Client: Here is the target, CDP-glucose 4,6-dehydratase from Candidatus Accumulibacter, or possibly one domain of it: MEELVIQPAFWKDRRVLLTGHTGFKGSWLAMWLQSMGARVVGYALPPSTQPNLFELAGLARQMVSILADIRDPERLRRAFTDHPPEVVFHLAAQARINLFCP

And here is the starting binder, a nanobody of 113 residues: EVQLVESGGGVVQPGGSLRLSCVASRIDFKYSLMAWYRQTPGNQRDWLATIAGNGNTAYADSVKGRFTVSRDNAKNTVYLQMNSLRPEDTALYYCRDDIGDYWGQGTLVTVSS

Folding the sequences together gives this model.
Amino acid sequence: MEELVIQPAFWKDRRVLLTGHTGFKGSWLAMWLQSMGARVVGYALPPSTQPNLFELAGLARQMVSILADIRDPERLRRAFTDHPPEVVFHLAAQARINLFCP
Amino acid sequence: EVQLVESGGGVVQPGGSLRLSCVASRIDFKYSLMAWYRQTPGNQRDWLATIAGNGNTAYADSVKGRFTVSRDNAKNTVYLQMNSLRPEDTALYYCRDDIGDYWGQGTLVTVSS
Repeated sequence: MEELVIQPAFWKDRRVLLTGHTGFKGSWLAMWLQSMGARVVGYALPPSTQPNLFELAGLARQMVSILADIRDPERLRRAFTDHPPEVVFHLAAQARINLFCP
Repeated sequence: EVQLVESGGGVVQPGGSLRLSCVASRIDFKYSLMAWYRQTPGNQRDWLATIAGNGNTAYADSVKGRFTVSRDNAKNTVYLQMNSLRPEDTALYYCRDDIGDYWGQGTLVTVSS
């Protein structure tokens, strides 16, 4: 048996930009990263479903949440400039292609 | 291999309470994102509640105020305290590791008079 070691210490104070944080998958990824101490900045359109995990978990009060369109290149570039990430999770394109959360 | 084992299901009268448990093995439990779902025959699994390793929680509106999710990291266990149970809460209840995408086998809750 081979054990995969996840290093939570890697995520402590890690600057993360997460596109698609208002989708179901993005919301539990944000919750998970925050639980390990990451400094998560989200960039996405407002949540498109009701109910949605983003609102139910109160994530807007817990993280930097930028409600904007990934197809706006100037706004996206400014998000990177204002909140320079060390790690980027790009889920917004997946959420647009897939209309349901797993 | 990862295993999630639910327990605590049973038959209870309307207005009653049950506490479900889910014991996880072979995962890094204290950093997991654990959740409860339920399913009635012919329907999709419905999300009920989520709890992160830091204790942050979220609840579906249908159970908010009646159900409480909690965790004991020393026991690798997540709980669902279910109060004020109604017949429509009758279902098979599943524990899930949302990040790892592992499911338990389920524990049956029946609420009937």

What is the site like?

Consultant: It is helical and largely hydrophobic. The target offers two tryptophans, W28 and W32, two methionines, M31 and M36, and P8, L53, L56 and A57, with polar Q34, S35 and Q62 alongside. The nanobody meets it with all three CDR loops and with its framework residue W47. Numbering runs sequentially along each chain and follows no antibody scheme.

Every structure and binding outcome here is a prediction from a modelled interface, and none is measured. Each trial makes a change to the best design so far, which I call the template.

Client: Start with I99->L in the binder's CDR3. Where does that variant land relative to the template?

Consultant: Below it, with weaker predicted binding. The binder's I99 rests against the target's W28 and W32, whereas the leucine variant has no reliable placement on the target. The two side chains are equal in size and similarly hydrophobic, so I infer that the position of the branch matters here. I99 stays.

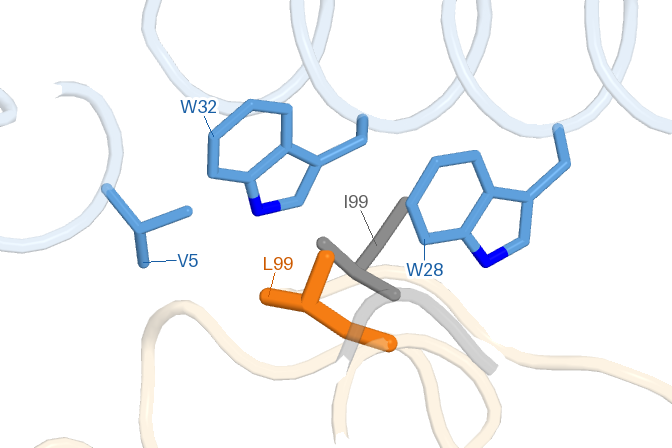
I99->L near the target's V5, W28 and W32, with the old side chain in gray, the new one in orange and the target's residues in blue. In every panel, a dashed line is a polar contact in that particular model; a bond that most other predictions lack is treated as absent in the text.

Client: Suppose someone swaps in D98->I, next door. Is that an upgrade for binding?

Consultant: Yes, a large predicted upgrade. Both the old aspartate and the new isoleucine touch the target's W28. A carboxylate is costly to shield from water, while a hydrocarbon suits an indole ring, which probably explains the gain. The neighbours adjust too: the binder's L33 picks up the target's W32, and its I99 gives up W28. This design becomes the template.

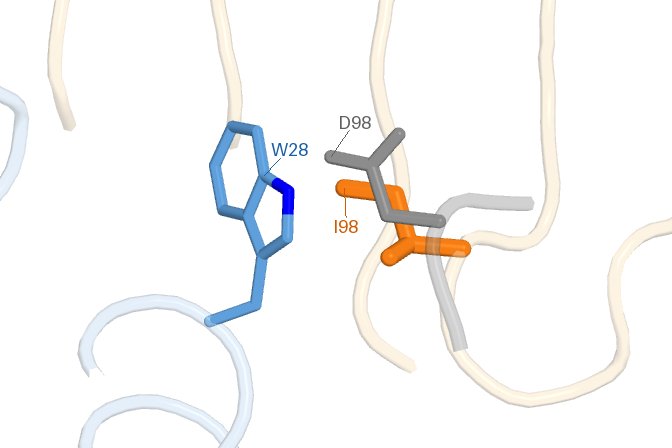
D98->I beside the target's W28.

Client: Give me a call on N54->T in CDR2: keep, cut or indifferent?

Consultant: Cut; predicted binding worsens sharply. The binder's N54 lies against the target's S35, a polar spot that suits an amide. With threonine, the complex takes no dependable shape. Threonine is polar too, so the loss may reflect asparagine's reach or the loop conformations it allows.

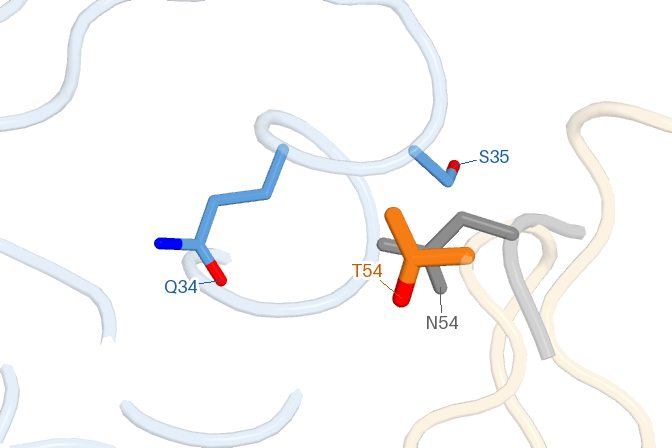
N54->T near the target's Q34 and S35.

Client: Say what L33->I in CDR1 does to the interaction with the target.

Consultant: It is predicted to loosen it greatly. In the template, the binder's L33 touches the target's W28, M31 and W32 at once. The isoleucine variant cannot be positioned with confidence. Isoleucine branches closer to the backbone, and that shape presumably fits poorly among three bulky neighbours.

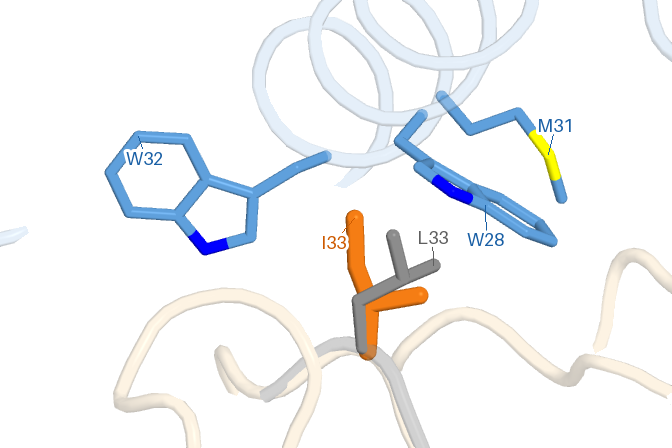
L33->I laid onto the template's pose, with the target's W28, M31 and W32.

Client: If L33->E is made instead, does binding suffer?

Consultant: Yes, it is expected to suffer badly. Leucine's contacts with the target's W28, M31 and W32 give way to an uncertain binding arrangement. Glutamate would bring a charge among nonpolar side chains. Since isoleucine also loses, this position seems to need leucine's shape as well as its hydrophobicity.

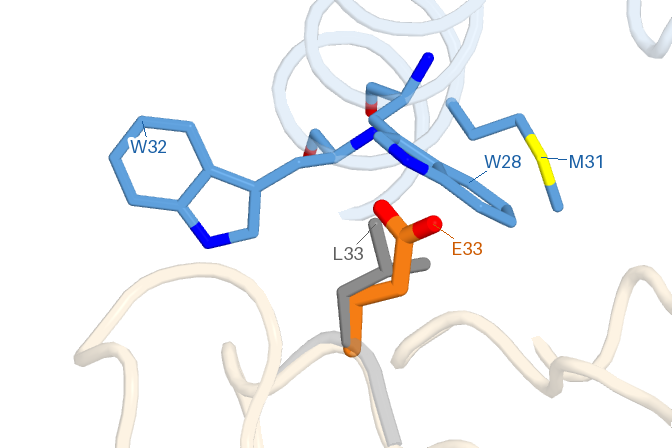
L33->E overlaid on the template's pose, among the target's W28, M31 and W32.

Client: Back in CDR2, how does N54->S compare with the template?

Consultant: It falls far below in predicted binding. Where asparagine meets the target's S35, serine leaves the binder without a trustworthy pose. Like threonine, it offers a short hydroxyl side chain in place of an amide, so polarity alone appears insufficient. N54 stays.

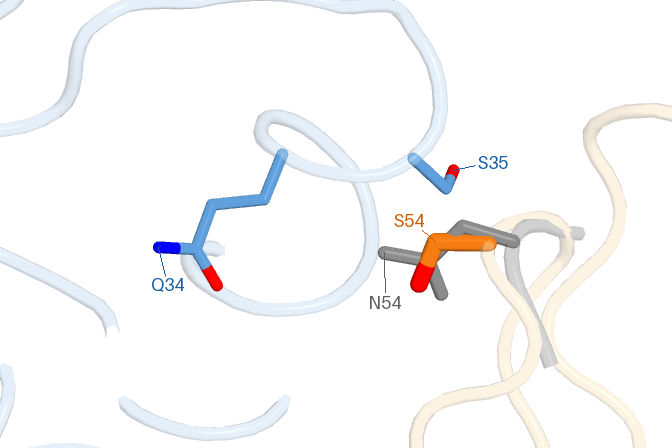
N54->S close to the target's Q34 and S35.

Client: Would T50->V, also in CDR2, be an upgrade?

Consultant: Yes, the prediction is a clear upgrade. The binder's T50 touches the target's M31, and valine keeps that contact while adding W28. It has nearly the same shape as threonine, with a methyl replacing the hydroxyl. The likely benefit is a fully nonpolar surface against methionine and tryptophan. The template now carries both V50 and I98.

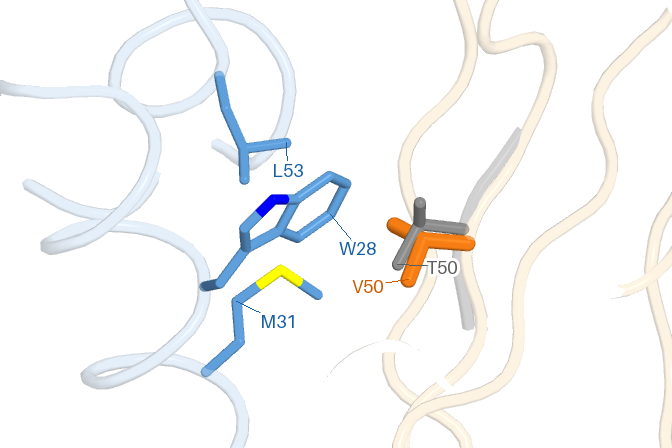
T50->V with the target's W28, M31 and L53.

Client: What is your call on L33->I, now on this template?

Consultant: Cut; modelled binding is much worse. Leucine still touches the target's W28, M31 and W32, and isoleucine again yields no convincing complex. Having valine at binder position 50 does not rescue the change, which supports the idea that leucine's shape matters.

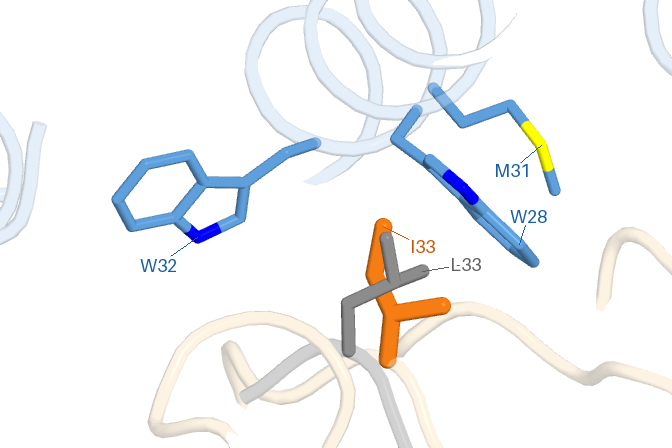
L33->I on the V50 template, near the target's W28, M31 and W32.

Client: What does V50->K do to the interaction?

Consultant: It loosens it severely in the prediction. The binder's V50 sits against the target's W28 and M31, while the lysine variant finds no well-defined fit. Lysine is long and charged, and either property could be the trouble. Of the three residues seen here, the compact, nonpolar one does best.

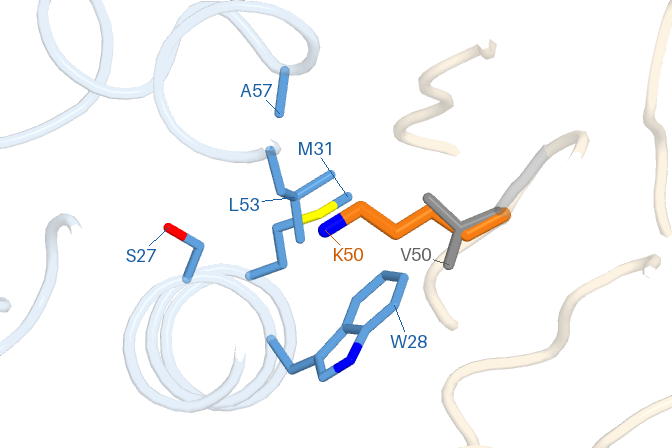
V50->K laid onto the template's pose, with the target's S27, W28, M31, L53 and A57.

Client: If N54->S is made on this template, does binding suffer?

Consultant: Yes, predicted binding suffers heavily. This time serine does touch the target's S35, as asparagine does, so the contacts don't explain the drop. Keeping the same partner is no guarantee of keeping the same quality of fit, and the template retains N54.

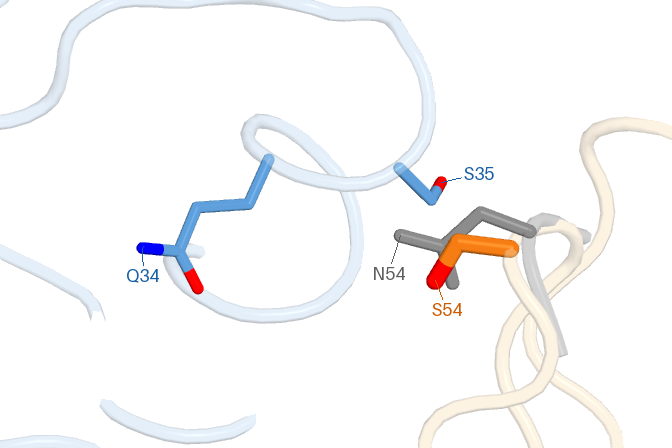
N54->S on the V50 template, near the target's Q34 and S35.

Client: Where does A52->V, in the same loop, land?

Consultant: Far below the template, by prediction. The binder's A52 only grazes the target's M31 and S35. Valine makes fuller contact with both, but the binder's L33 loses its contact with M31. My reading is that the extra bulk disturbs more valuable packing nearby. A light contact need not mean there is room to fill.

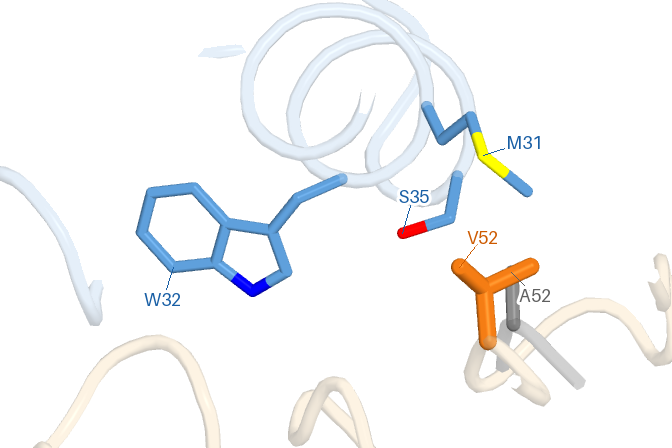
A52->V beside the target's M31, W32 and S35.

Client: Suppose Y31->K goes into CDR1. Is that an improvement?

Consultant: No, it is a major predicted downgrade. The binder's Y31 leans on the target's P8 and M36 and makes a backbone hydrogen bond to W32. With lysine, the binder's position becomes uncertain. A flexible, charged chain is probably a poor substitute for a flat ring against proline and methionine.

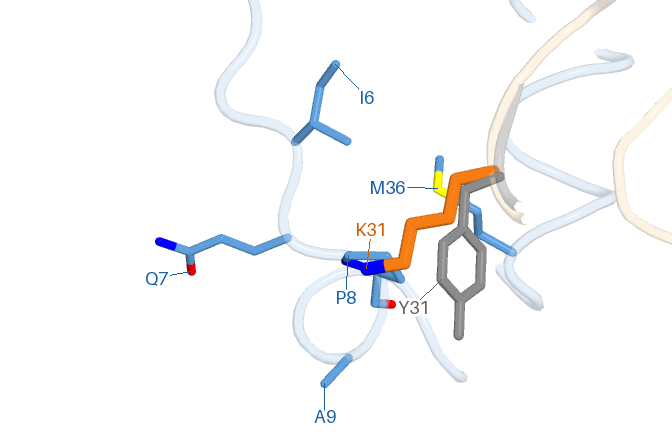
Y31->K overlaid on the template's pose, near the target's I6, Q7, P8, A9 and M36.

Client: Keep, cut or indifferent on the binder's Y102->P, in CDR3?

Consultant: Cut; computed binding drops steeply. This tyrosine has no persistent contact with the target, yet the proline variant has no credible docked arrangement. Lost contacts cannot account for that. Proline restricts the backbone and removes its amide hydrogen, so it may distort the loop that presents the binder's I98 and I99.

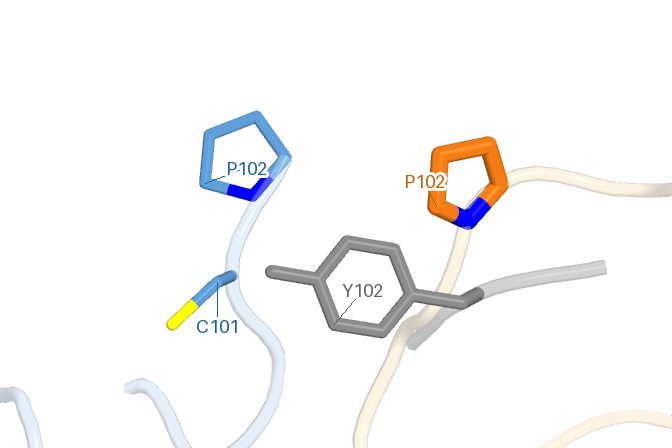
The binder's Y102->P laid onto the template's pose, with the target's own C101 and P102.

Client: Tell me what R96->E, at the start of CDR3, does to the interaction.

Consultant: It is predicted to weaken it greatly. Neither arginine nor glutamate touches the target consistently, but after the change the binder's W47 and V50 both lose contact with the target's W28. The effect looks indirect: reversing the charge may alter the loop or the way the nanobody sits on the site.

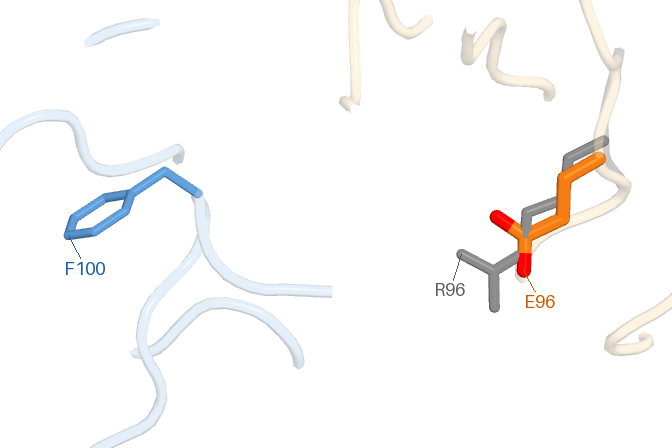
R96->E with the target's F100.

Client: Does binding suffer with Y59->F in CDR2?

Consultant: No, it is expected to hold about steady. Tyrosine and phenylalanine both just brush the target's L56. The hydroxyl seems to contribute little at this edge of the interface, and with no clear gain the template keeps Y59.

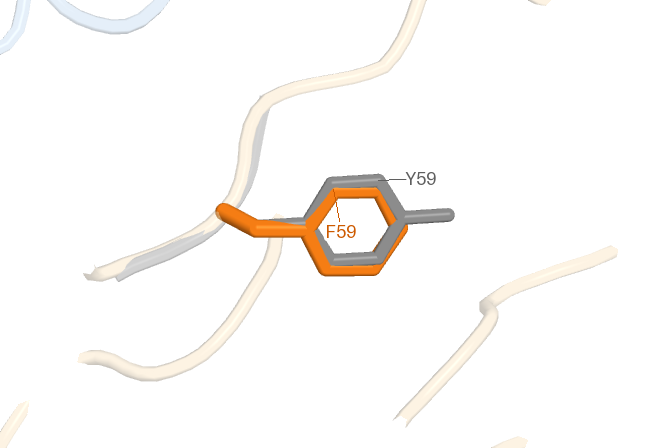
Y59->F, with no target residue close enough to be drawn.

Client: And where does Y31->F in CDR1 land relative to the template?

Consultant: About on par in predicted binding. Phenylalanine preserves the contacts with the target's P8 and M36, as well as the backbone hydrogen bond to W32. Set beside the lysine result, this suggests that the ring matters and the hydroxyl is dispensable. The template keeps Y31.

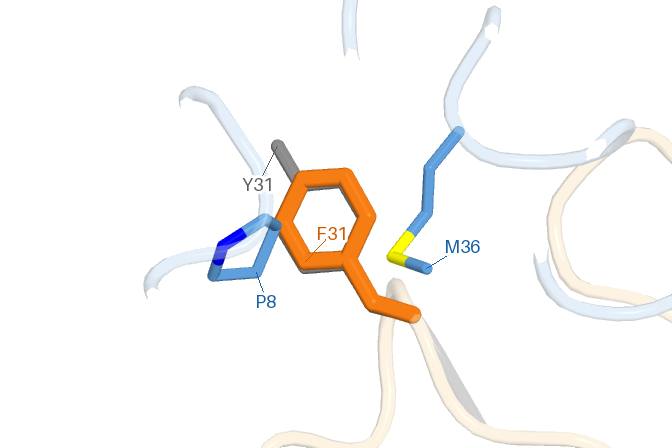
Y31->F against the target's P8 and M36.

Client: Which design is best overall?

Consultant: The one carrying D98->I and T50->V. Its predicted binding is far better than the starting design's, although the modelled interface is only moderately confident. Its sequence is: EVQLVESGGGVVQPGGSLRLSCVASRIDFKYSLMAWYRQTPGNQRDWLAVIAGNGNTAYADSVKGRFTVSRDNAKNTVYLQMNSLRPEDTALYYCRDIIGDYWGQGTLVTVSS

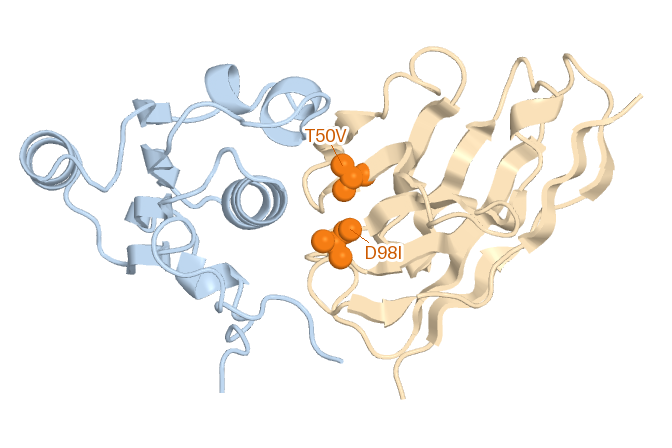
The whole final complex, with the target in pale blue, the binder in pale orange and the side chains that differ from the start as orange spheres.

Client: So what does this target want from a binder?

Consultant: The predictions favor closely fitted nonpolar side chains around the target's W28, M31 and W32. On the binder, that means leucine at 33 touching all three, valine at 50 against W28 and M31, isoleucine at 98 against W28, and isoleucine at 99 against W32.

Around that core, they favor an aromatic ring at binder position 31 for the target's P8 and M36, asparagine at 54 beside its S35, and a small alanine at 52. The binder's W47 covers the target's W28, L53 and L56, and its A58 meets L56 and A57, though no trial varies either.

The predictions argue against charge at binder positions 31, 33, 50 and 98, against added bulk at 52, and against serine or threonine at 54. Even exchanging leucine and isoleucine is unfavorable at 33 and 99. They also favor leaving the binder's R96 and Y102 in place, since a charge reversal at the first and a proline at the second are costly even though neither original residue steadily touches the target.